# An antibody Fv against a pyruvate kinase alpha/beta domain

The target was a pyruvate kinase alpha/beta domain-containing protein from Gammaproteobacteria, possibly represented here by a single domain: AANHLEGVKAIICLTESGDTPRLMSRIRSHLPIYAFSRHPRTQSRVALFRGVNPIPFDSERIPESELNARAVKELVQRHLVAEGDLVLITKGAGNAQGGTDTLRIVRVGDVVH

The starting binder was an antibody Fv: VH: EVQLLESGGGLVQPGGSLRLSCAASGFTVSSYIMTWVRQAPGKGLEWVSSIFGPLGLIYYADSVKGRFTISRDNSKNTLYLQMNSLRAEDTAVYYCAKEIFISDGGAVIDLWGRGTLVTVSS VL: DIQMTQSPSSLSASVGDRVTITCRASQSISDFLNWYQQKPGKAPKLLIYAASKLQSGVPSRFSGSGSGTDFTLTISSLQPEDFATYYCQQSVDLRLTFGQGTKLEIK

Computed backbone of the complex, before any changes:
């Protein structure tokens, strides 16, 4: 059956603490997880999680409205995704407290908000 | 046969609790995004909560965060919604829904249950 | 959150009429827009996904168009079974949002 995340090539996780990449690493997904963080401690922490690839990301110098677009551009520049690929982007994902998170679908090459 | 069957609705007083169940057949709930959508009498559709099975992530609408808990039991292939601290505005038909990714079209809800009515009234 | 605004909220029409329902997103959603039909007392049913693609089994009199923020559902020749409420829904954000619905009534 069509299942899972058909067409999706990568997951971008914009994270402060590393909690979301940790939760996702517990699932046996074949999708690479790219954890974007401004904090060197978080970058080092998430590097220990299975399938998680830390990406340094100077989010303090990026307007909030541009964070998703810049993260996608970073993966394109690293040749990790290509035009037309679907990418999932999550922020502050569902920890045990159920924060106000987003999970968005982005087609590489489309306008990213 | 592929279907979703909700149960557990009923009449409850404000501040009370209910647990809704959604039994799935014909597919594995952990492989999909499973979602609760509600509809107050005479009103539109309102998303409540989703569990993103492939990633293990859970999301809630602001109106229910802290009061409702979505969960699943993979051995029973069943989705749950635990509703606590119920309010009159939670009165609605609650639908269980399955989302899939379609390679040429992104994510869609391709299957809805028949719904179960929750009435919160003194 | 992405707000979805439908127009009109309700519409009276006769069998055979051409009907157009619009949906506007508060921000670009590319073509990640779905349309659902709901008959009284029933669960919604998927009609159109990706703004313009017909779900299997949906009659060809239904069509969808649009991209970005502005979307349209059209029924080219209204049939008796088409009297229902129609919802648009963005699926770019998994915190789903629906339009408020358009109730299509028989005149």
């Amino acid at each position: 059956a069509a299942n899972h995340l058909e067409g999706v090539k990568a997951i971008i996780c914009l994270t402060e603490s590393g909690d979301t990449p940790r939760l996702m690493s517990r699932i046996r997904s074949h999708l690479p997880i790219y954890a974007f963080s401004r904090h060197p401690r978080t970058q080092s922490r998430v590097a220990l999680f299975r399938g998680v690839n830390p990406i340094p990301f100077d989010s303090e110098r990026i307007p909030e409205s541009e964070l998703n677009a810049r993260a996608v551009k970073e993966l394109v520049q690293r040749h990790l995704v290509a035009e037309g690929d679907l990418v999932l982007i999550t922020k502050g994902a569902g920890n045990a407290q159920g924060g106000t998170d987003t999970l968005r679908i982005v087609r590489v090459g489309d306008v990213v908000h | 046969e592929v279907q979703l069957l909700e149960s557990g609705g009923g009449l409850v007083q404000p501040g009370g609790s209910l647990r809704l169940s959604c039994a799935a057949s014909g597919f594995t709930v952990s492989s999909y995004i499973m979602t609760w959508v509600r509809q107050a009498p005479g009103k539109g559709l309102e998303w409540v909560s989703s569990i993103f099975g492939p990633l293990g992530l859970i999301y809630y609408a602001d109106s229910v965060k802290g009061r409702f808990t979505i969960s699943r039991d993979n051995s029973k292939n069943t989705l749950y919604l635990q509703m606590n601290s119920l309010r009159a505005e939670d009165t609605a038909v609650y639908y269980c829904a399955k989302e899939i990714f379609i390679s040429d079209g992104g994510a869609v809800i391709d299957l809805w249950g028949r719904g179960t009515l929750v009435t919160v009234s003194s | 959150d992405i707000q979805m605004t439908q127009s009109p909220s309700s519409l009276s029409a006769s069998v055979g009429d051409r009907v157009t329902i619009t949906c506007r997103a508060s921000q670009s959603i590319s073509d990640f827009l779905n349309w659902y039909q709901q008959k009284p007392g029933k669960a919604p049913k998927l009609l159109i996904y990706a703004a313009s693609k017909l779900q299997s089994g949906v009659p060809s009199r239904f069509s969808g168009s649009g991209s970005g923020t502005d979307f349209t559902l059209t029924i080219s020749s209204l049939q008796p079974e088409d009297f229902a409420t129609y919802y648009c829904q963005q699926s770019v954000d998994l915190r789903l949002t629906f339009g408020q619905g358009t109730k299509l009534e028989i005149k």

The site combined a loop near the target's N-terminus (His4 to Val8), helical Met24, and strand residues including Ile11, Leu88 and Thr102 to Arg107. The heavy-chain loops covered a largely hydrophobic patch around target Leu5, Met24 and Leu88. The light-chain loops lay along the strand carrying target Leu103, Arg104, Ile105 and Arg107.

All structures and outcomes described here were predicted by computation, and none was measured. Each variant was built on the best design so far, the incumbent, and compared with it. Numbering is sequential along each chain rather than following an antibody convention.

## 1. Heavy-chain L55M

Heavy-chain Leu55, in CDR-H2, packed against target Leu5, Ile11 and Met24. With methionine there, the variant ranked worse and was set aside.

Met55 kept Ile11 and Met24 but exchanged Leu5 for Ile27. Elsewhere, heavy-chain Tyr32 gained a hydrogen bond to target His4 and heavy-chain Leu57 reached target Thr20, while heavy-chain Ser103 lost target Glu6 and light-chain Gln27 lost its bond to target Arg104. Branched leucine may have fitted this patch better than the longer, more flexible methionine.

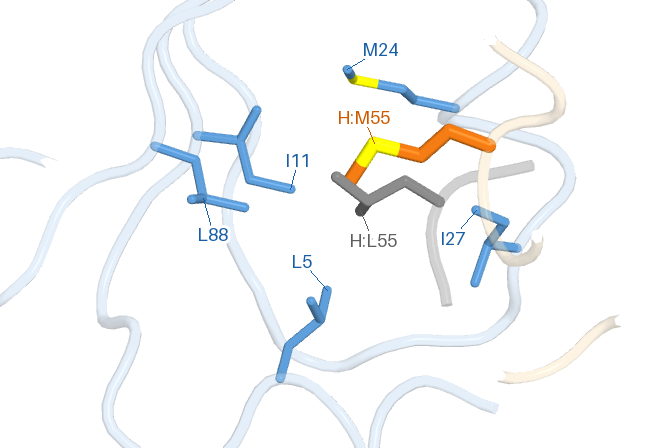
Heavy-chain L55M beside target Leu5, Ile11, Met24 and Ile27, with the old side chain gray, the new one orange and the target blue. Each close-up shows one of several predicted models, with close polar atoms joined by dashes; some don't hold up in repeat predictions, and the text doesn't count them.

## 2. Heavy-chain S31R + Y32R + L55D and light-chain S91R

Heavy-chain Ser31 touched target His4, Tyr32 had no persistent partner, and Leu55 occupied the hydrophobic patch. Light-chain Ser91 grazed target Ile105. This variant ranked far worse.

No reliable binding arrangement emerged, so its contacts could not be read. Placing aspartate among nonpolar side chains was a plausible cost, since a buried charge gives up water without finding a partner. The three new arginines could also have contributed.

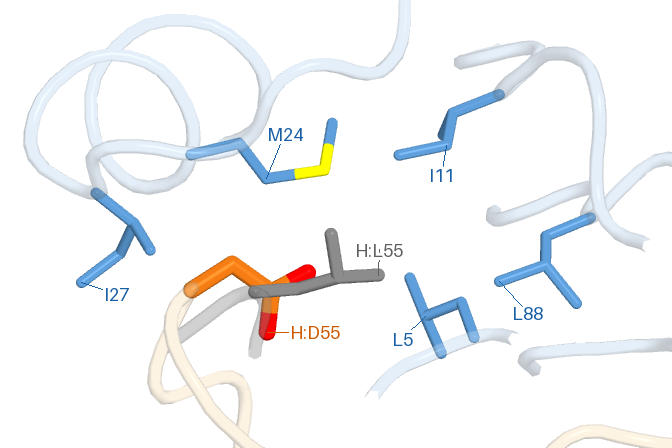
Heavy-chain L55D, overlaid on the incumbent's pose, near target Leu5, Ile11 and Met24.

## 3. Heavy-chain S31K and light-chain V92I + D93E + L94F

Heavy-chain Ser31 rested on target His4. In CDR-L3, light-chain Val92 and Leu94 made backbone-to-backbone hydrogen bonds with target Ile105 and Leu103, respectively. Leu94 also packed against Leu103, and Asp93 formed a salt bridge with target Arg104. The variant was predicted to bind more tightly and became the incumbent.

The new residues preserved all these interactions, and Phe94 additionally reached Ile105, although heavy-chain Phe52 lost target Leu5 and Leu88. The larger ring may have covered the strand's hydrophobic face more fully, but no substitution could be credited individually.

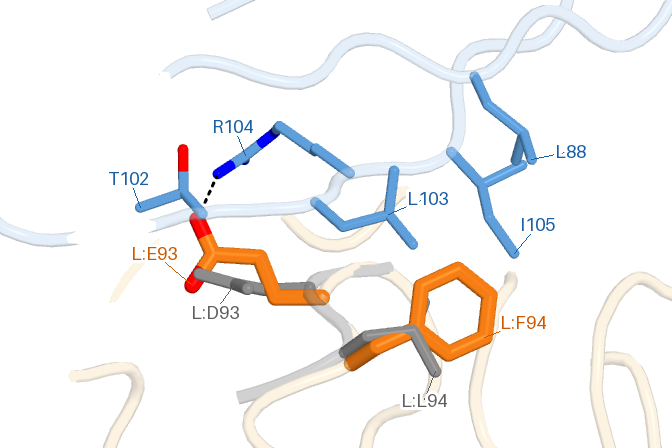
Light-chain L94F + D93E beside target Leu103, Arg104 and Ile105.

## 4. Heavy-chain F101Y and light-chain E93R + R95Q

Heavy-chain Phe101, in CDR-H3, lay against target Leu5, Glu6, Val8, Leu88 and Ile105. Light-chain Glu93 paired with target Arg104, and light-chain Arg95 skimmed target Thr100 and Asp101. The combination ranked far below the incumbent.

The complex could not be modelled with confidence. E93R would have replaced a salt bridge with facing positive charges, and F101Y would have brought a hydroxyl into mostly nonpolar surroundings. Either could have mattered, and R95Q was not excluded.

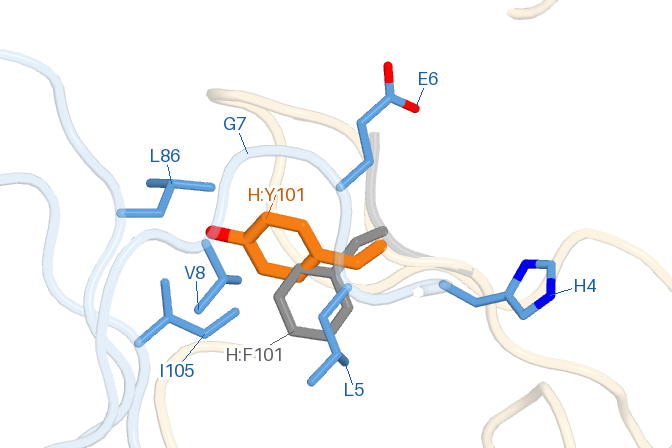
Heavy-chain F101Y, superimposed on the incumbent's pose, among target Leu5, Glu6, Val8 and Ile105.

## 5. Heavy-chain V29I

Heavy-chain Val29, in CDR-H1, made no lasting contact with the target. Isoleucine left the ranking about the same, and the incumbent stayed.

Ile29 likewise found no partner, though heavy-chain Phe52 regained target Leu5. An extra methylene away from the interface apparently mattered little.

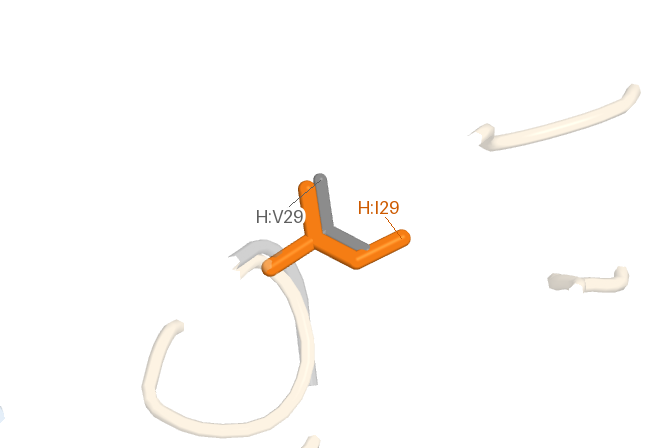
Heavy-chain V29I, with no target residue near enough to be drawn.

## 6. Heavy-chain G53E + L55S and light-chain S28D + F32Q

Heavy-chain Gly53 brushed target Ile27, while Leu55 packed against target Leu5 and Met24. Light-chain Ser28 lightly touched target Arg104 and His113, and light-chain Phe32 covered target Leu86, Ile105 and Arg107. The variant ranked far worse.

Its placement on the target was uncertain. Both chains had traded a hydrophobic contact residue for a polar one, which probably removed useful packing. The added carboxylates were further suspects.

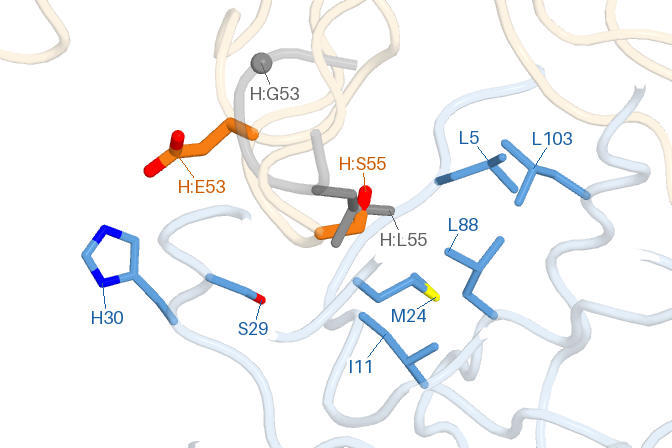
Heavy-chain L55S + G53E near target Leu5, Ile11, Met24 and Ser29.

## 7. Heavy-chain Y59H and light-chain F32V + F94R

Heavy-chain Tyr59 lay across target Asp101, Thr102 and Leu103. Light-chain Phe32 covered target Leu86, Ile105 and Arg107, and light-chain Phe94 met target Leu103 and Ile105. Replacing them together gave a far worse ranking.

No dependable pose was found. Histidine and valine offered less packing surface, and arginine put a charge where a ring had met aliphatic side chains. These likely costs could not be separated.

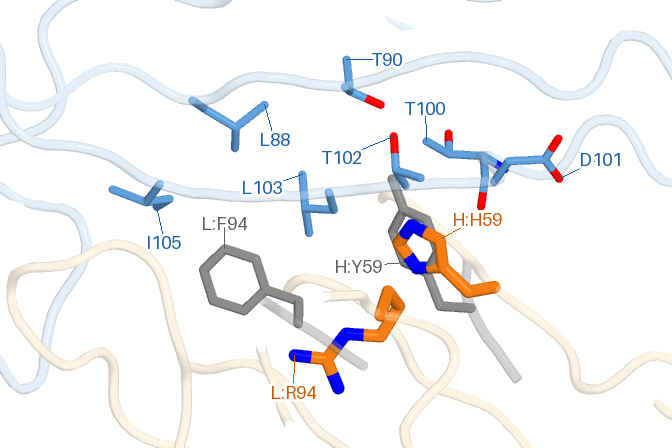
Heavy-chain Y59H and light-chain F94R near target Asp101, Thr102, Leu103 and Ile105.

## 8. Heavy-chain I102Y

Heavy-chain Ile102 made only glancing contact with target Glu6 and Leu86. The tyrosine variant ranked about level with the incumbent and was not retained.

Tyr102 touched the same residues just as lightly, and heavy-chain Phe52 again picked up target Leu5. This position seemed to have room for a ring but little for it to grip.

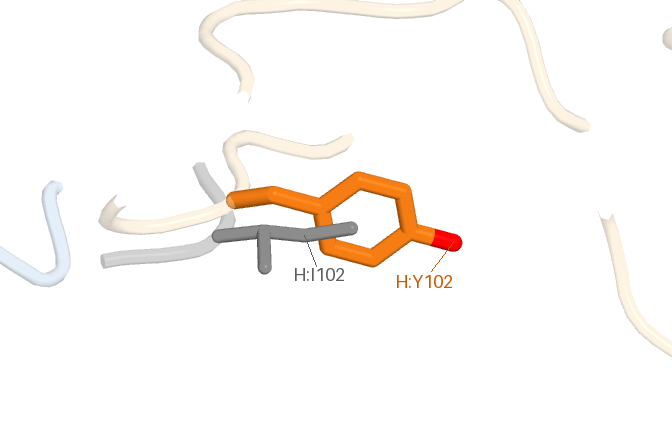
Heavy-chain I102Y, with no target residue within drawing distance.

## 9. Light-chain S30H

Light-chain Ser30, in CDR-L1, hydrogen-bonded to target Asp110. With histidine, predicted binding was essentially unchanged, so serine was kept.

His30 packed against target Asp110 and Val111 and bonded to the Val111 backbone. One polar interaction had apparently been exchanged for another of similar worth.

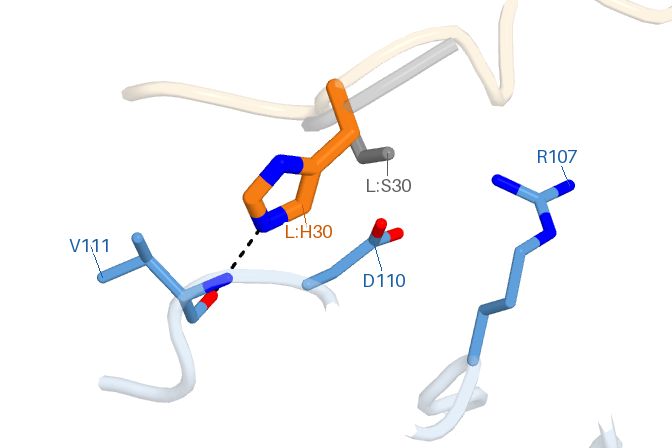
Light-chain S30H beside target Arg107, Asp110 and Val111.

## 10. Light-chain S91N

Light-chain Ser91 was only just in touch with target Ile105. Asparagine made no appreciable difference to the ranking and was not carried forward.

Asn91 remained equally marginal, which probably explained the tolerance. Heavy-chain Phe52 recovered target Leu5, while heavy-chain Tyr59 lost target Thr102 and light-chain Phe94 lost target Ile105.

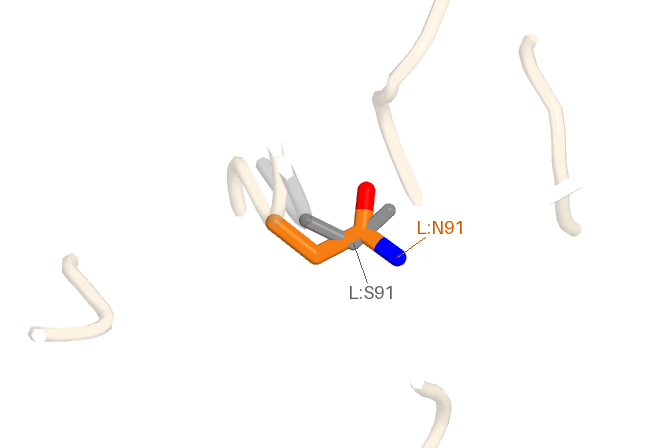
Light-chain S91N, with no target residue close enough to appear.

## 11. Heavy-chain S103N and light-chain F32V + F94Y

Heavy-chain Ser103 touched target Glu6. Light-chain Phe32 and Phe94 both packed against target Ile105, with Phe32 also meeting Leu86 and Arg107, and Phe94 meeting Leu103. This variant ranked far worse.

The modelling produced no trustworthy complex. Every variant lacking Phe32 had fared similarly, suggesting that its ring mattered, although it was never replaced alone. The hydroxyl of Tyr94 or the change to Asn103 might also have been responsible.

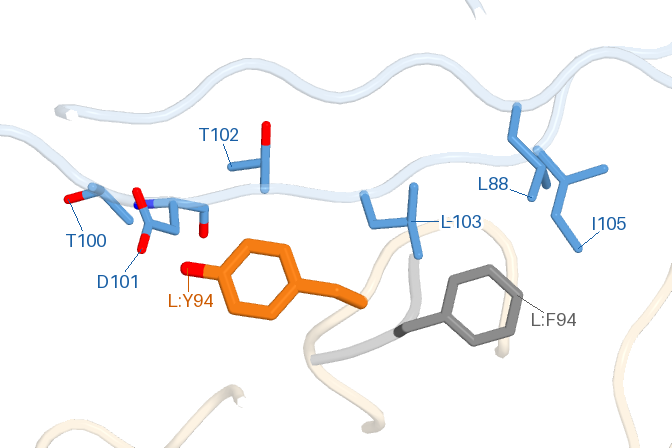
Light-chain F94Y, laid over the incumbent's pose, near target Leu88, Leu103 and Ile105.

## 12. Light-chain F94G

Light-chain Phe94 bonded to target Leu103 through its backbone and packed against Leu103 and Ile105 through its ring. The glycine variant was predicted to bind far more weakly and was discarded.

The backbone bond survived, but the packing vanished, the pose shifted and heavy-chain Lys31 lost target His4. This single substitution indicated that backbone pairing was not enough. A hydrophobic side chain probably anchored the loop, and glycine's flexibility may have added to the cost.

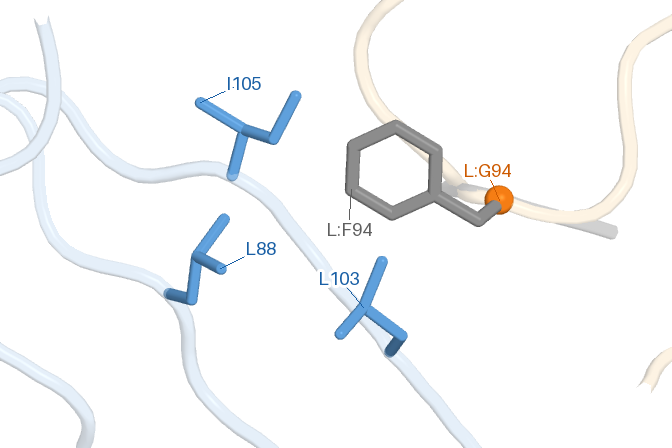
Light-chain F94G beside target Leu88, Leu103 and Ile105.

## 13. Heavy-chain E99A + F101I + S103R

In CDR-H3, heavy-chain Glu99 had no regular target partner. Phe101 packed against target Leu5, Glu6, Val8, Leu88 and Ile105, and Ser103 touched target Glu6. The variant ranked better and replaced the incumbent.

Ala99 made no steady contact. Ile101 kept Leu5, Leu88 and Ile105 and formed backbone-to-backbone hydrogen bonds with target His4 and Glu6. Arg103 also bonded to Glu6 through its backbone and packed against Glu6 and Gly7, though its charge lay near the like-charged target Lys9. Heavy-chain Lys31 lost His4.

The smaller residue at 101 may have let the loop's backbone pair with the target while preserving hydrophobic packing. The individual contributions remained unresolved.

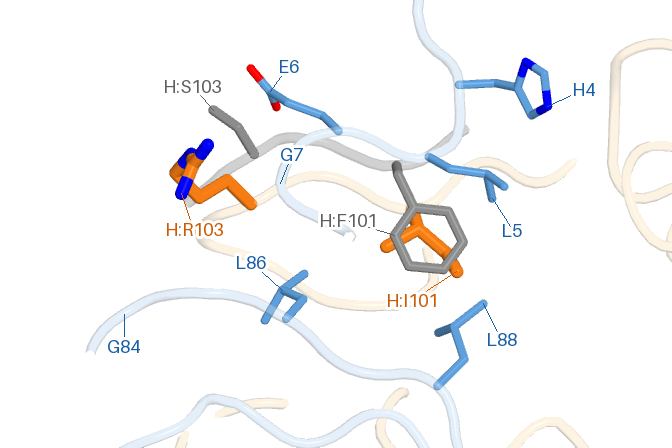
Heavy-chain F101I + S103R beside target His4, Leu5, Glu6, Gly7 and Leu88.

## 14. Light-chain R95P

Light-chain Arg95 packed against target Thr102 in the incumbent. Tighter binding was predicted with proline, and the substitution was kept.

Pro95 only grazed target Asp101 and Thr102, and heavy-chain Tyr59 lost a hydrogen bond to target Thr90, so the contacts did not explain the gain. Proline may have stiffened CDR-L3 in a shape suited to the target strand.

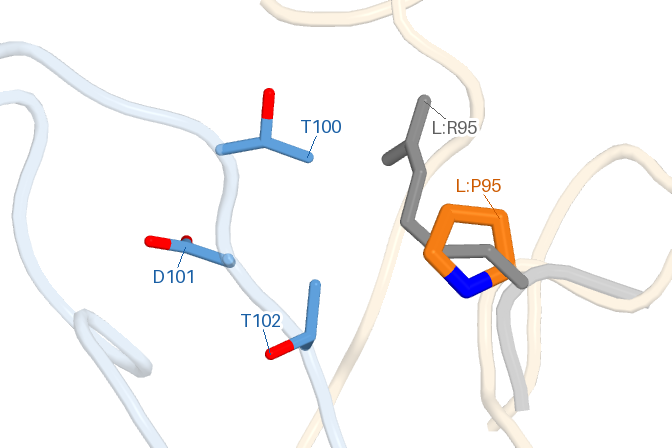
Light-chain R95P near target Thr100, Asp101 and Thr102.

## The resulting design

Variant 14 was the best overall, ranking far better than the start, with a confidently predicted interface. It carried heavy-chain S31K + E99A + F101I + S103R and light-chain V92I + D93E + L94F + R95P.

Its sequence was: VH: EVQLLESGGGLVQPGGSLRLSCAASGFTVSKYIMTWVRQAPGKGLEWVSSIFGPLGLIYYADSVKGRFTISRDNSKNTLYLQMNSLRAEDTAVYYCAKAIIIRDGGAVIDLWGRGTLVTVSS VL: DIQMTQSPSSLSASVGDRVTITCRASQSISDFLNWYQQKPGKAPKLLIYAASKLQSGVPSRFSGSGSGTDFTLTISSLQPEDFATYYCQQSIEFPLTFGQGTKLEIK

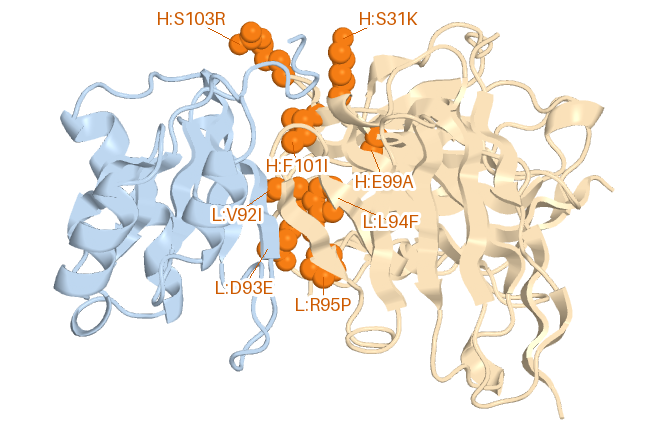
The final complex, with the target pale blue, the binder pale orange and side chains differing from the start as orange spheres.

## What the predictions favored

Along the target strand from Leu103 to Arg107, the predictions favored backbone pairing with light-chain positions 92 and 94, supported by a large hydrophobic side chain at 94. The best design also kept light-chain Phe32 over target Ile105 and Arg107, acidic light-chain residues at 93 and 31 opposite target Arg104 and Arg107, and heavy-chain Tyr59 across target Asp101 to Leu103. Proline was preferred to arginine at light-chain 95.

Around target Leu5, leucine was favored over methionine at heavy-chain 55. Heavy-chain Ile101 and Arg103, introduced together with Ala99, combined packing with backbone bonds to the target's N-terminal loop. Heavy-chain 29 and 102 and light-chain 30 and 91 tolerated the single changes tried, without benefit.

The clearest thing to avoid was removing the side chain at light-chain 94. Polar residues at heavy-chain 55, loss of the light-chain Phe32 ring and a positive charge facing target Arg104 also appeared unfavorable, though each was seen only alongside other substitutions.